Fitting an antibody to a charged and hydrophobic patch on PhoP

The site on PhoP from Arcticibacter poses a mixed chemical problem. Carboxylates and lysines lie among exposed hydrophobic side chains and loop backbone, so a binder has to cover the greasy parts without stranding the polar ones. Every structure and outcome here is a model prediction, and experiments might show something different.

Target: MKKKILVIEDDEDIQDILTLLLTEEGYEVVSSRDGKIVEDIKTILPDLVLCDIWVPTVKGSEICKIIKSDETTKHIPFILISTSIKLSNLALECGADDYIQKPFHIKEVTTLLKAYI

Starting antibody Fv: VH: DVQLQESGPSLVKPSQTLSLTCSVTGDTSSILYWSWIRKFPGNRLEYMGYVLLGVITNYNPSLKSRISITRDTSKNQYYLDLNSVTTEDTATYYCANNPFEYWGQGTLVTVSA VL: DIVLTQSPATLSVTPGNSVSLSCRASQSVRYFLHWYQQKSHESPRLLIKYASERLSGIPSRFRGRGRGTRFRLSINSVETEDFGMYFCQQDFDDNYTFGGGTKLEIK

Modelled complex:
Amino acid sequence: MKKKILVIEDDEDIQDILTLLLTEEGYEVVSSRDGKIVEDIKTILPDLVLCDIWVPTVKGSEICKIIKSDETTKHIPFILISTSIKLSNLALECGADDYIQKPFHIKEVTTLLKAYI
Amino acid sequence: DVQLQESGPSLVKPSQTLSLTCSVTGDTSSILYWSWIRKFPGNRLEYMGYVLLGVITNYNPSLKSRISITRDTSKNQYYLDLNSVTTEDTATYYCANNPFEYWGQGTLVTVSA
Amino acid sequence: DIVLTQSPATLSVTPGNSVSLSCRASQSVRYFLHWYQQKSHESPRLLIKYASERLSGIPSRFRGRGRGTRFRLSINSVETEDFGMYFCQQDFDDNYTFGGGTKLEIK
């Protein structure tokens, strides 16, 4: 049974790379360039969320707070991705389970995901 | 599609609490953030804060000690309470969604003895 | 706080001419910059979101551009209905801020 990863990333190239790589690793990938996708979280029911901080409509830190505030979704591992040097503080403040600093290597992403799903 | 309307007193005395209601009609299913903004004399706009999902709040740091924004989903209303007002809180108060696509008509509140 | 500085404060224009309004941020807001119009006795109206995305129903003569700290709103061939106040606003950080506004008035 393939694990489902929701990827929220506004950079089209980064999203395409992540989608290709995670699909090759055996994951089902649902992707969005816009944070509004959080409204569909209960329909998508991902096994993990991989989310950039800086996306339009709903920022990644707020998406995290939304997911972690609901009893039916708070169990879903939430991983922030960013170039921000404040990433560890932002992850702690919003309740994210972990973070990935950009730029990243593919093995960094796949290794971290195995720790959570 | 979404309509917002502010209601509350037009005159408040210094040191009292300013309490406003935003009544919402239409389809709110796609709107997550409910915000208050005010416009001072002289055309200066100030973000005051929002409530997200009725639980998560974010406030302008300059107001954080005296502001409260809450929502009653059963009444399709959300509220602004601003404590300890002074004459410098005289402004037109708007409720809006986020980003600020839908705005109420605005209500002028004067703070005067 | 991220300060947004709008210039000019007032812009006088003859209808039919084109104008450009400036908004500068004290630090990068990436593309998280929005433009509003407010006419006398009306609520603000969102024109452009995320620097360049025109809302449905906004005339194509309005064009937003910029990224980082420098943003512009262009109005090609100004019409009489365009006169009023224009504000920029950022939602990059948690404390959203507005610019001081540019008044667009008939010359």

Binder residues are marked HC (heavy chain) or LC (light chain), and numbering is sequential along each chain. Each round is compared with the parent sequence, the best design so far.

Round 1. The changes are HC L52Y, LC Y31T and LC Y50W. HC Leu52 rests on target Glu62 and Ile66, LC Tyr31 hydrogen-bonds to target Asp10, and LC Tyr50 to the target's Thr57 backbone, with both tyrosines against target Pro56. If these changes are made, binding is likely to be far poorer. No reliable pose emerges, so the damage cannot be localized.

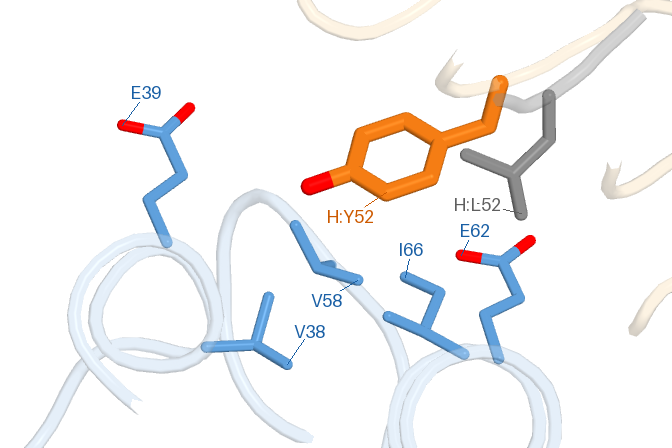
HC L52Y near target Glu62 and Ile66, with the old side chain gray, the new one orange and target residues blue. Throughout, dashed lines are the polar contacts of just the one model drawn; some don't hold up in repeat predictions, and the text doesn't count them.

Round 2. HC I31V, LC R30Y and LC F32D come together. HC Ile31 grazes target Glu39, LC Arg30 leans on target Trp54, and LC Phe32 covers Trp54 and Val55. Predicted affinity stands far below the parent's. The binding mode is uncertain, but a carboxylate is plausibly a poor cover for those hydrophobic side chains.

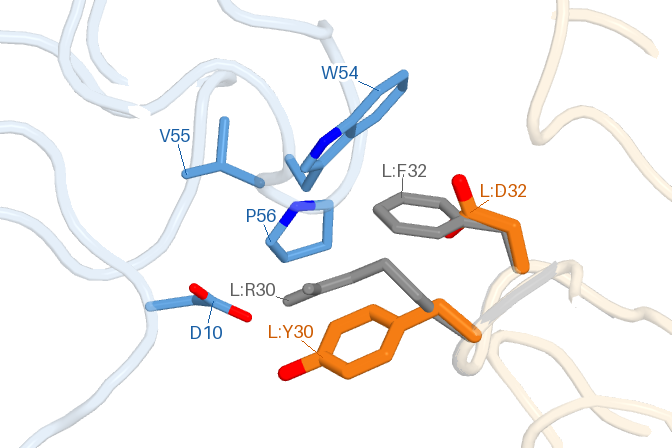
LC F32D and R30Y, overlaid on the parent pose, near target Trp54 and Val55.

Round 3. HC S29T alters a residue brushing target Glu39, LC Y50K replaces the ring on target Pro56, and LC F92Q the ring on target Trp54. With these, the binder likely ranks far below the parent. It finds no convincing placement, perhaps because flexible polar side chains replace flat aromatic faces.

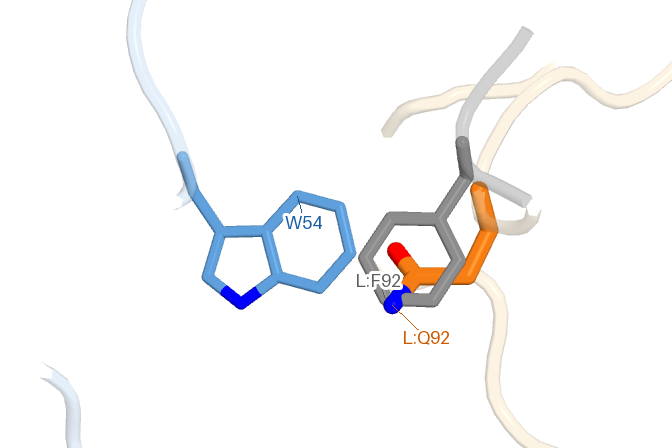
LC F92Q beside target Trp54.

Round 4. LC F32Y adds a hydroxyl to the ring over target Trp54 and Val55, and LC Y50W enlarges the residue at target Pro56 and Thr57. The computed affinity trails the parent's by a wide margin. There is no dependable pose to interpret, but aromatic character alone is evidently not enough.

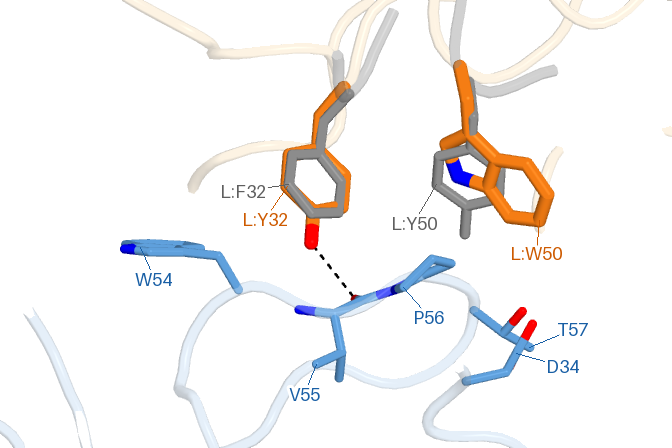
LC F32Y and Y50W along target Trp54 to Thr57.

Round 5. HC F100Y and LC S52T change residues that make no lasting contact with the target. With both made, binding is likely to be better, and this becomes the parent sequence. Neither new side chain engages the target, but HC Tyr33 gains a hydrogen bond to the target's Thr57 backbone. The benefit may come indirectly, through how the loops sit.

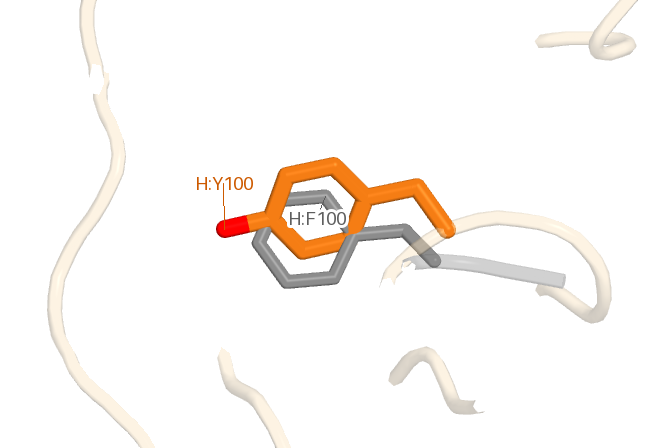
HC F100Y, with no target residue close enough to draw.

Round 6. HC I56V trims a side chain lying against target Lys65, and LC N95P changes a CDR-L3 residue with no stable target contact. Modelled affinity stands above the parent's, and both changes are kept. HC Val56 still meets Lys65, while LC Asp93 loses its backbone hydrogen bond to target Lys59. The contacts do not explain the gain, though proline may stiffen the loop usefully.

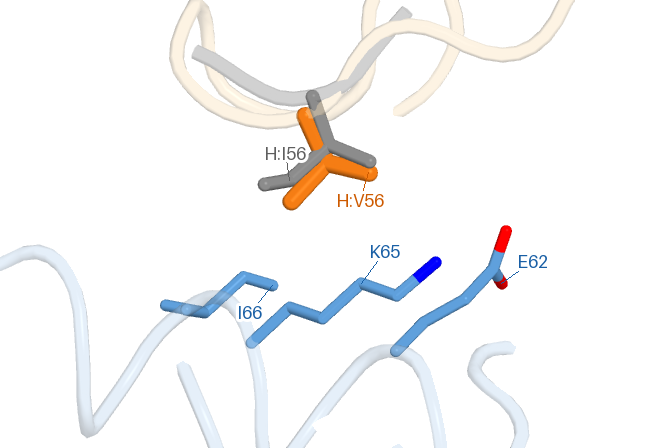
HC I56V near target Glu62, Lys65 and Ile66.

Round 7. HC T57I and LC V29I alter residues without steady target contacts, and LC Y96I replaces a ring skimming target Lys59 and Glu62. The binder likely ranks above the parent, and all these changes carry forward. None of the isoleucines engages the target, but LC Arg30 leaves target Trp54 for a salt bridge with target Asp10. Repacking next door, at LC Ile29, may encourage that pairing.

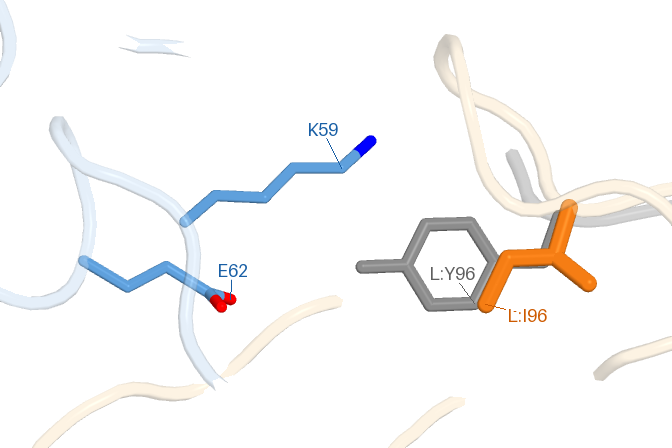
LC Y96I near target Lys59 and Glu62.

Round 8. LC Y31D replaces the tyrosine that now both rests on and hydrogen-bonds to target Asp10. LC F92N replaces the phenylalanine whose ring meets target Trp54 and whose backbone binds target Lys59. The predicted affinity trails the parent's. LC Asn92 makes backbone hydrogen bonds to Trp54 and Lys59 but loses the packing, LC Asp31 disengages, and the LC Arg30 salt bridge breaks. An acid is probably unwelcome so near Asp10.

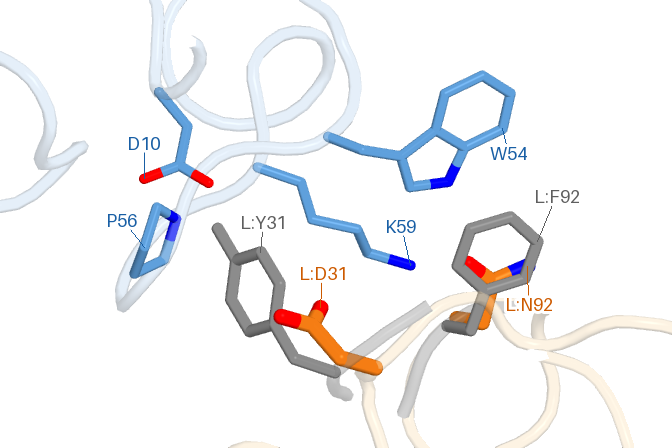
LC F92N and Y31D with target Asp10, Trp54 and Lys59.

Round 9. HC L52F enlarges the leucine on target Glu62 and Ile66, LC R30H replaces the partner of target Asp10, and LC F92P removes the phenyl ring from target Trp54. Binding is likely to be much poorer. HC Phe52 additionally reaches target Val58, and LC His30 and Pro92 both lie on Trp54. Losing the Asp10 salt bridge and the LC 92 backbone bond to target Lys59 may outweigh that packing.

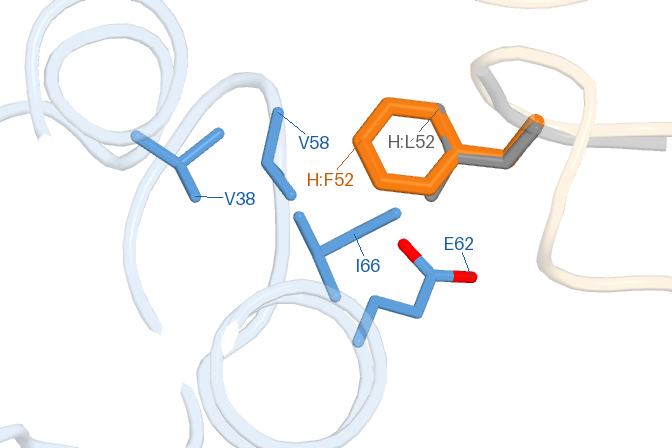
HC L52F among target Val38, Val58, Glu62 and Ile66.

Round 10. LC F92W puts a larger ring where phenylalanine meets target Trp54, and LC D93A removes a carboxylate now paired with target Lys86. Expected affinity stands well below the parent's. LC Trp92 still contacts Trp54, but its backbone hydrogen bond moves there from target Lys59. The Lys86 salt bridge goes, as does the HC Tyr33 bond to target Glu62, suggesting a disturbance that spreads across the interface.

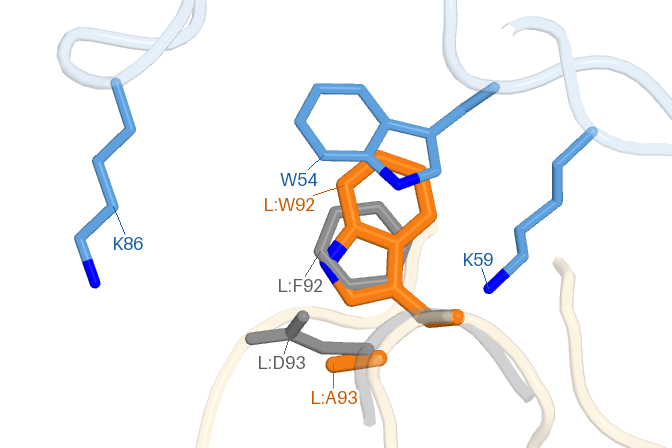
LC F92W and D93A with target Trp54, Lys59 and Lys86.

Round 11. The changes are HC Y33A, HC L53W and LC Y50H. HC Tyr33 hydrogen-bonds to target Thr57 and Glu62, HC Leu53 grazes target Val38 and Ile66, and LC Tyr50 engages target Pro56 and Thr57. The binder likely ranks far below the parent. HC Trp53 spreads over target Val38, Glu39 and Ile66, but HC Ala33 loses contact and LC His50 only brushes Pro56. Added hydrophobic surface apparently cannot replace the tyrosines.

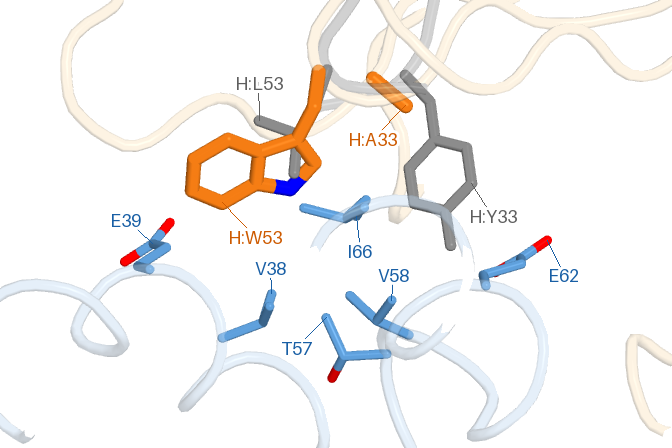
HC L53W and Y33A near target Val38, Glu39, Thr57, Glu62 and Ile66.

Round 12. HC Y33V, LC Y31K and LC F92L remove the rings serving target Thr57 and Glu62, Asp10, and Trp54, respectively. The modelled affinity falls far short of the parent's. LC Leu92 stays on Trp54 without the backbone bond to target Lys59, while HC Val33 and LC Lys31 hold no steady contact. LC Arg30 also leaves Asp10, so opposite charge alone seems insufficient to engage that acid.

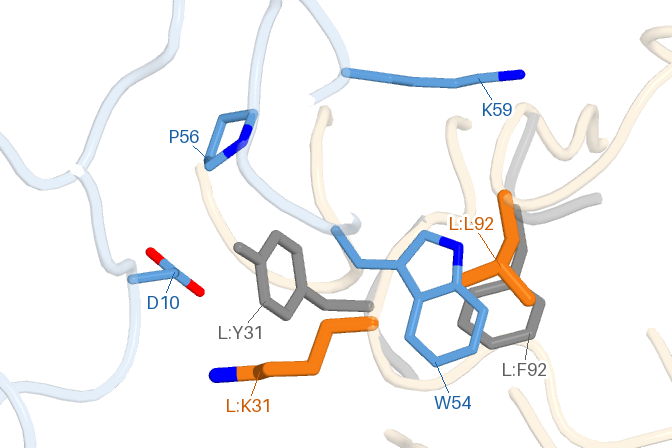
LC F92L and Y31K with target Asp10, Trp54 and Lys59.

Round 13. HC N58R lengthens a residue at the fringe of target Glu62, and LC Y50W again replaces the tyrosine at target Pro56 and Thr57. Binding is likely to be poorer. HC Arg58 forms a salt bridge with Glu62 but sits near target Lys65, where repulsion may offset it. LC Trp50 keeps the Pro56 contact and loses the Thr57 hydrogen bond, presumably for want of the hydroxyl.

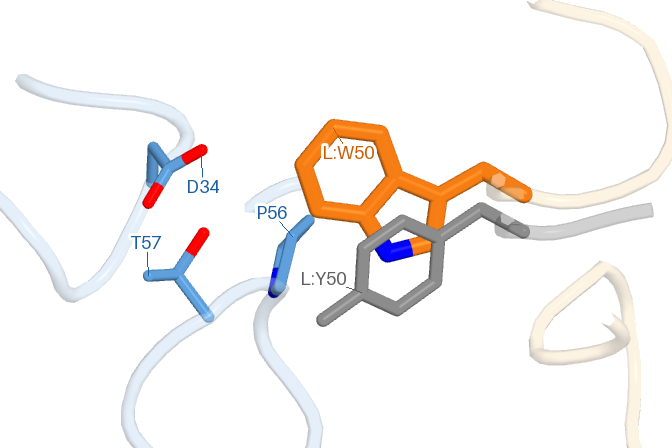
LC Y50W near target Asp34, Pro56 and Thr57.

Round 14. HC L52P replaces the leucine against target Glu62 and Ile66, and LC D93E extends the acid paired with target Lys86. Predicted affinity stands far below the parent's, with no trustworthy pose. Proline could distort CDR-H2, though the longer acid may also contribute.

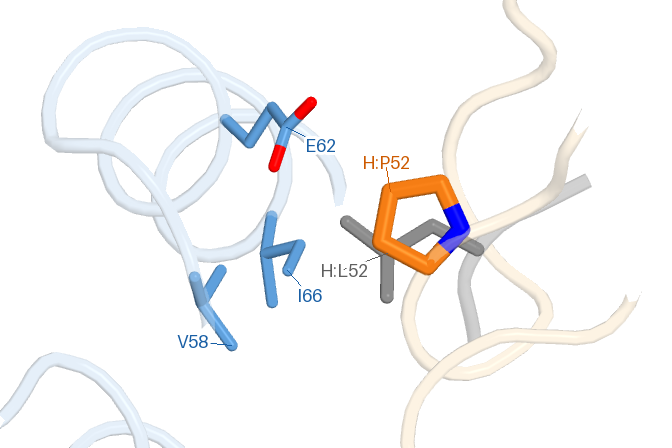
HC L52P near target Val58, Glu62 and Ile66.

Round 15. HC Y33F and HC Y50L replace the tyrosines hydrogen-bonded to target Glu62, and LC D91L changes a residue whose backbone binds target Lys59. The binder likely ranks far beneath the parent. HC Phe33 makes no steady contact, and the leucines merely graze their partners, although HC Ile57 picks up target Glu62 and Lys65. Phenylalanine lacks only the hydroxyl, which suggests that this group holds HC Tyr33 on the target.

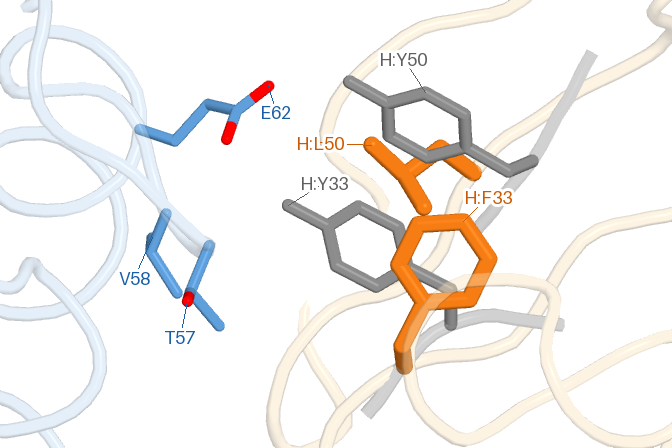
HC Y33F and Y50L with target Thr57, Val58 and Glu62.

Round 16. HC L32V shortens the leucine on target Glu39, HC L52Y enlarges the one on target Glu62 and Ile66, and LC Y31L replaces the tyrosine at target Asp10. The computed affinity lags far behind the parent's. No pose is credible enough to explain this, though leucine cannot supply the hydrogen bond to Asp10.

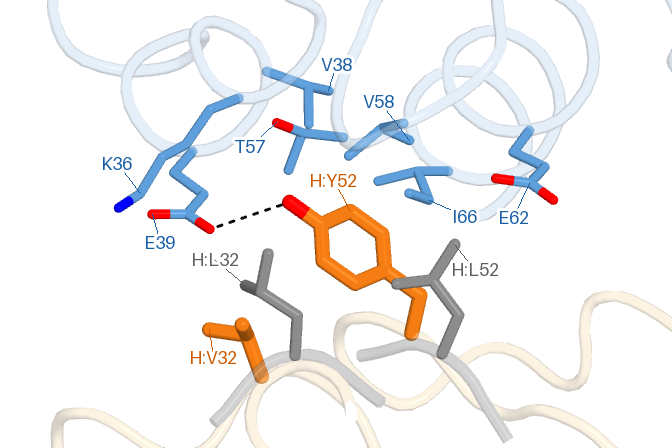
HC L52Y and L32V near target Glu39, Glu62 and Ile66.

Round 17. LC Y31W enlarges the residue at target Asp10, and LC Y50S shrinks the one at target Pro56 and Thr57. Binding is likely to be much poorer, and the complex has no well-defined arrangement. Both can still donate hydrogen bonds, so tyrosine's particular reach and shape may be what matters.

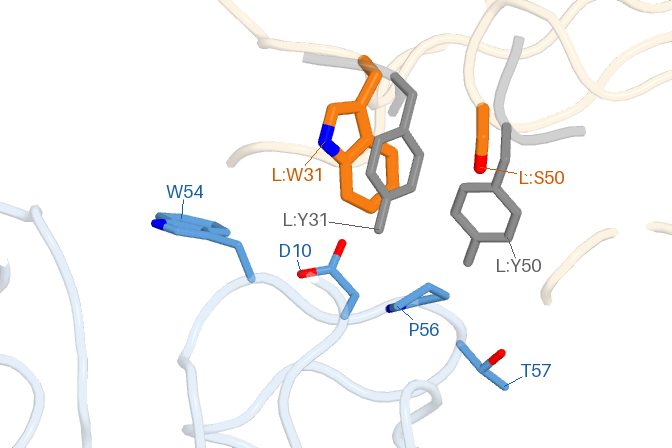
LC Y31W and Y50S with target Asp10, Pro56 and Thr57.

Round 18. HC W34L changes a residue with no lasting target contact, LC Y31K replaces the tyrosine at target Asp10, and LC D91S alters the residue bonded through its backbone to target Lys59. Expected affinity stands below the parent's. LC Ser91 only skims Lys59, LC Lys31 again fails to engage, and the LC Arg30 salt bridge is lost. That repetition suggests LC Tyr31 helps organize the contacts at Asp10.

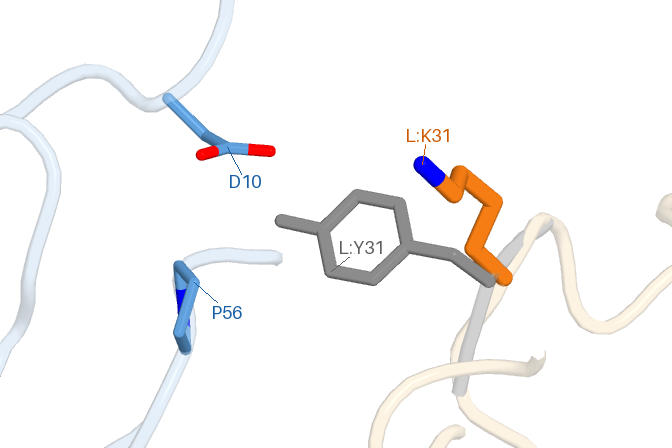
LC Y31K near target Asp10 and Pro56.

The best design is the one from round 7, predicted to bind far better than the start, with a moderately confident interface. It carries HC I56V, T57I and F100Y, and LC V29I, S52T, N95P and Y96I.

Final sequence: VH: DVQLQESGPSLVKPSQTLSLTCSVTGDTSSILYWSWIRKFPGNRLEYMGYVLLGVVINYNPSLKSRISITRDTSKNQYYLDLNSVTTEDTATYYCANNPYEYWGQGTLVTVSA VL: DIVLTQSPATLSVTPGNSVSLSCRASQSIRYFLHWYQQKSHESPRLLIKYATERLSGIPSRFRGRGRGTRFRLSINSVETEDFGMYFCQQDFDDPITFGGGTKLEIK

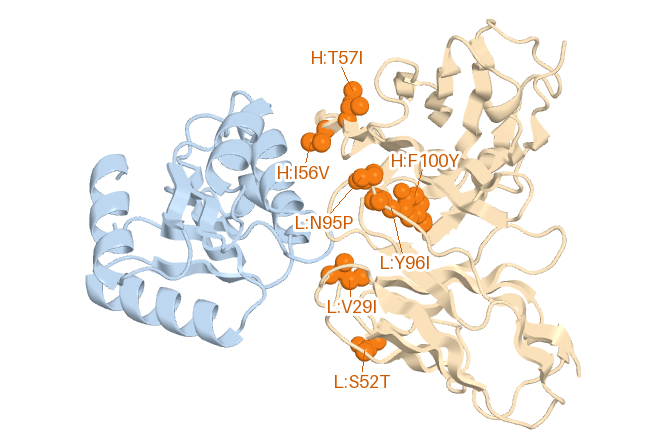
The final complex, with the target pale blue, the binder pale orange and side chains that differ from the start as orange spheres.

Changes always came in groups, so individual preferences remain inferences. The predictions favor tyrosines at the target's polar anchors: HC Tyr33 and Tyr50 for Glu62, HC Tyr33 and LC Tyr50 for the Thr57 backbone, and LC Tyr31 for Asp10. They favor LC Phe32 and Phe92 over the target's Trp54 patch, and aliphatic HC Leu52, Val55 and Val56 around target Ile66, with HC Leu32 against target Glu39. LC Arg30 and Asp93 supply countercharges for target Asp10 and Lys86, while the backbone of LC Asp91 and Phe92 holds target Lys59.

The predictions disfavor replacing those aromatics, even with similar ones, placing a ring or proline at HC 52, and trading established hydrogen bonds for bulk or new charge pairs. A salt bridge from LC Asp94 to target Lys59, for example, appears in rounds 9, 11, 12 and 15 without rescuing them. What they favor instead is keeping the anchors intact and adjusting the residues around them, mostly ones that hardly touch the target.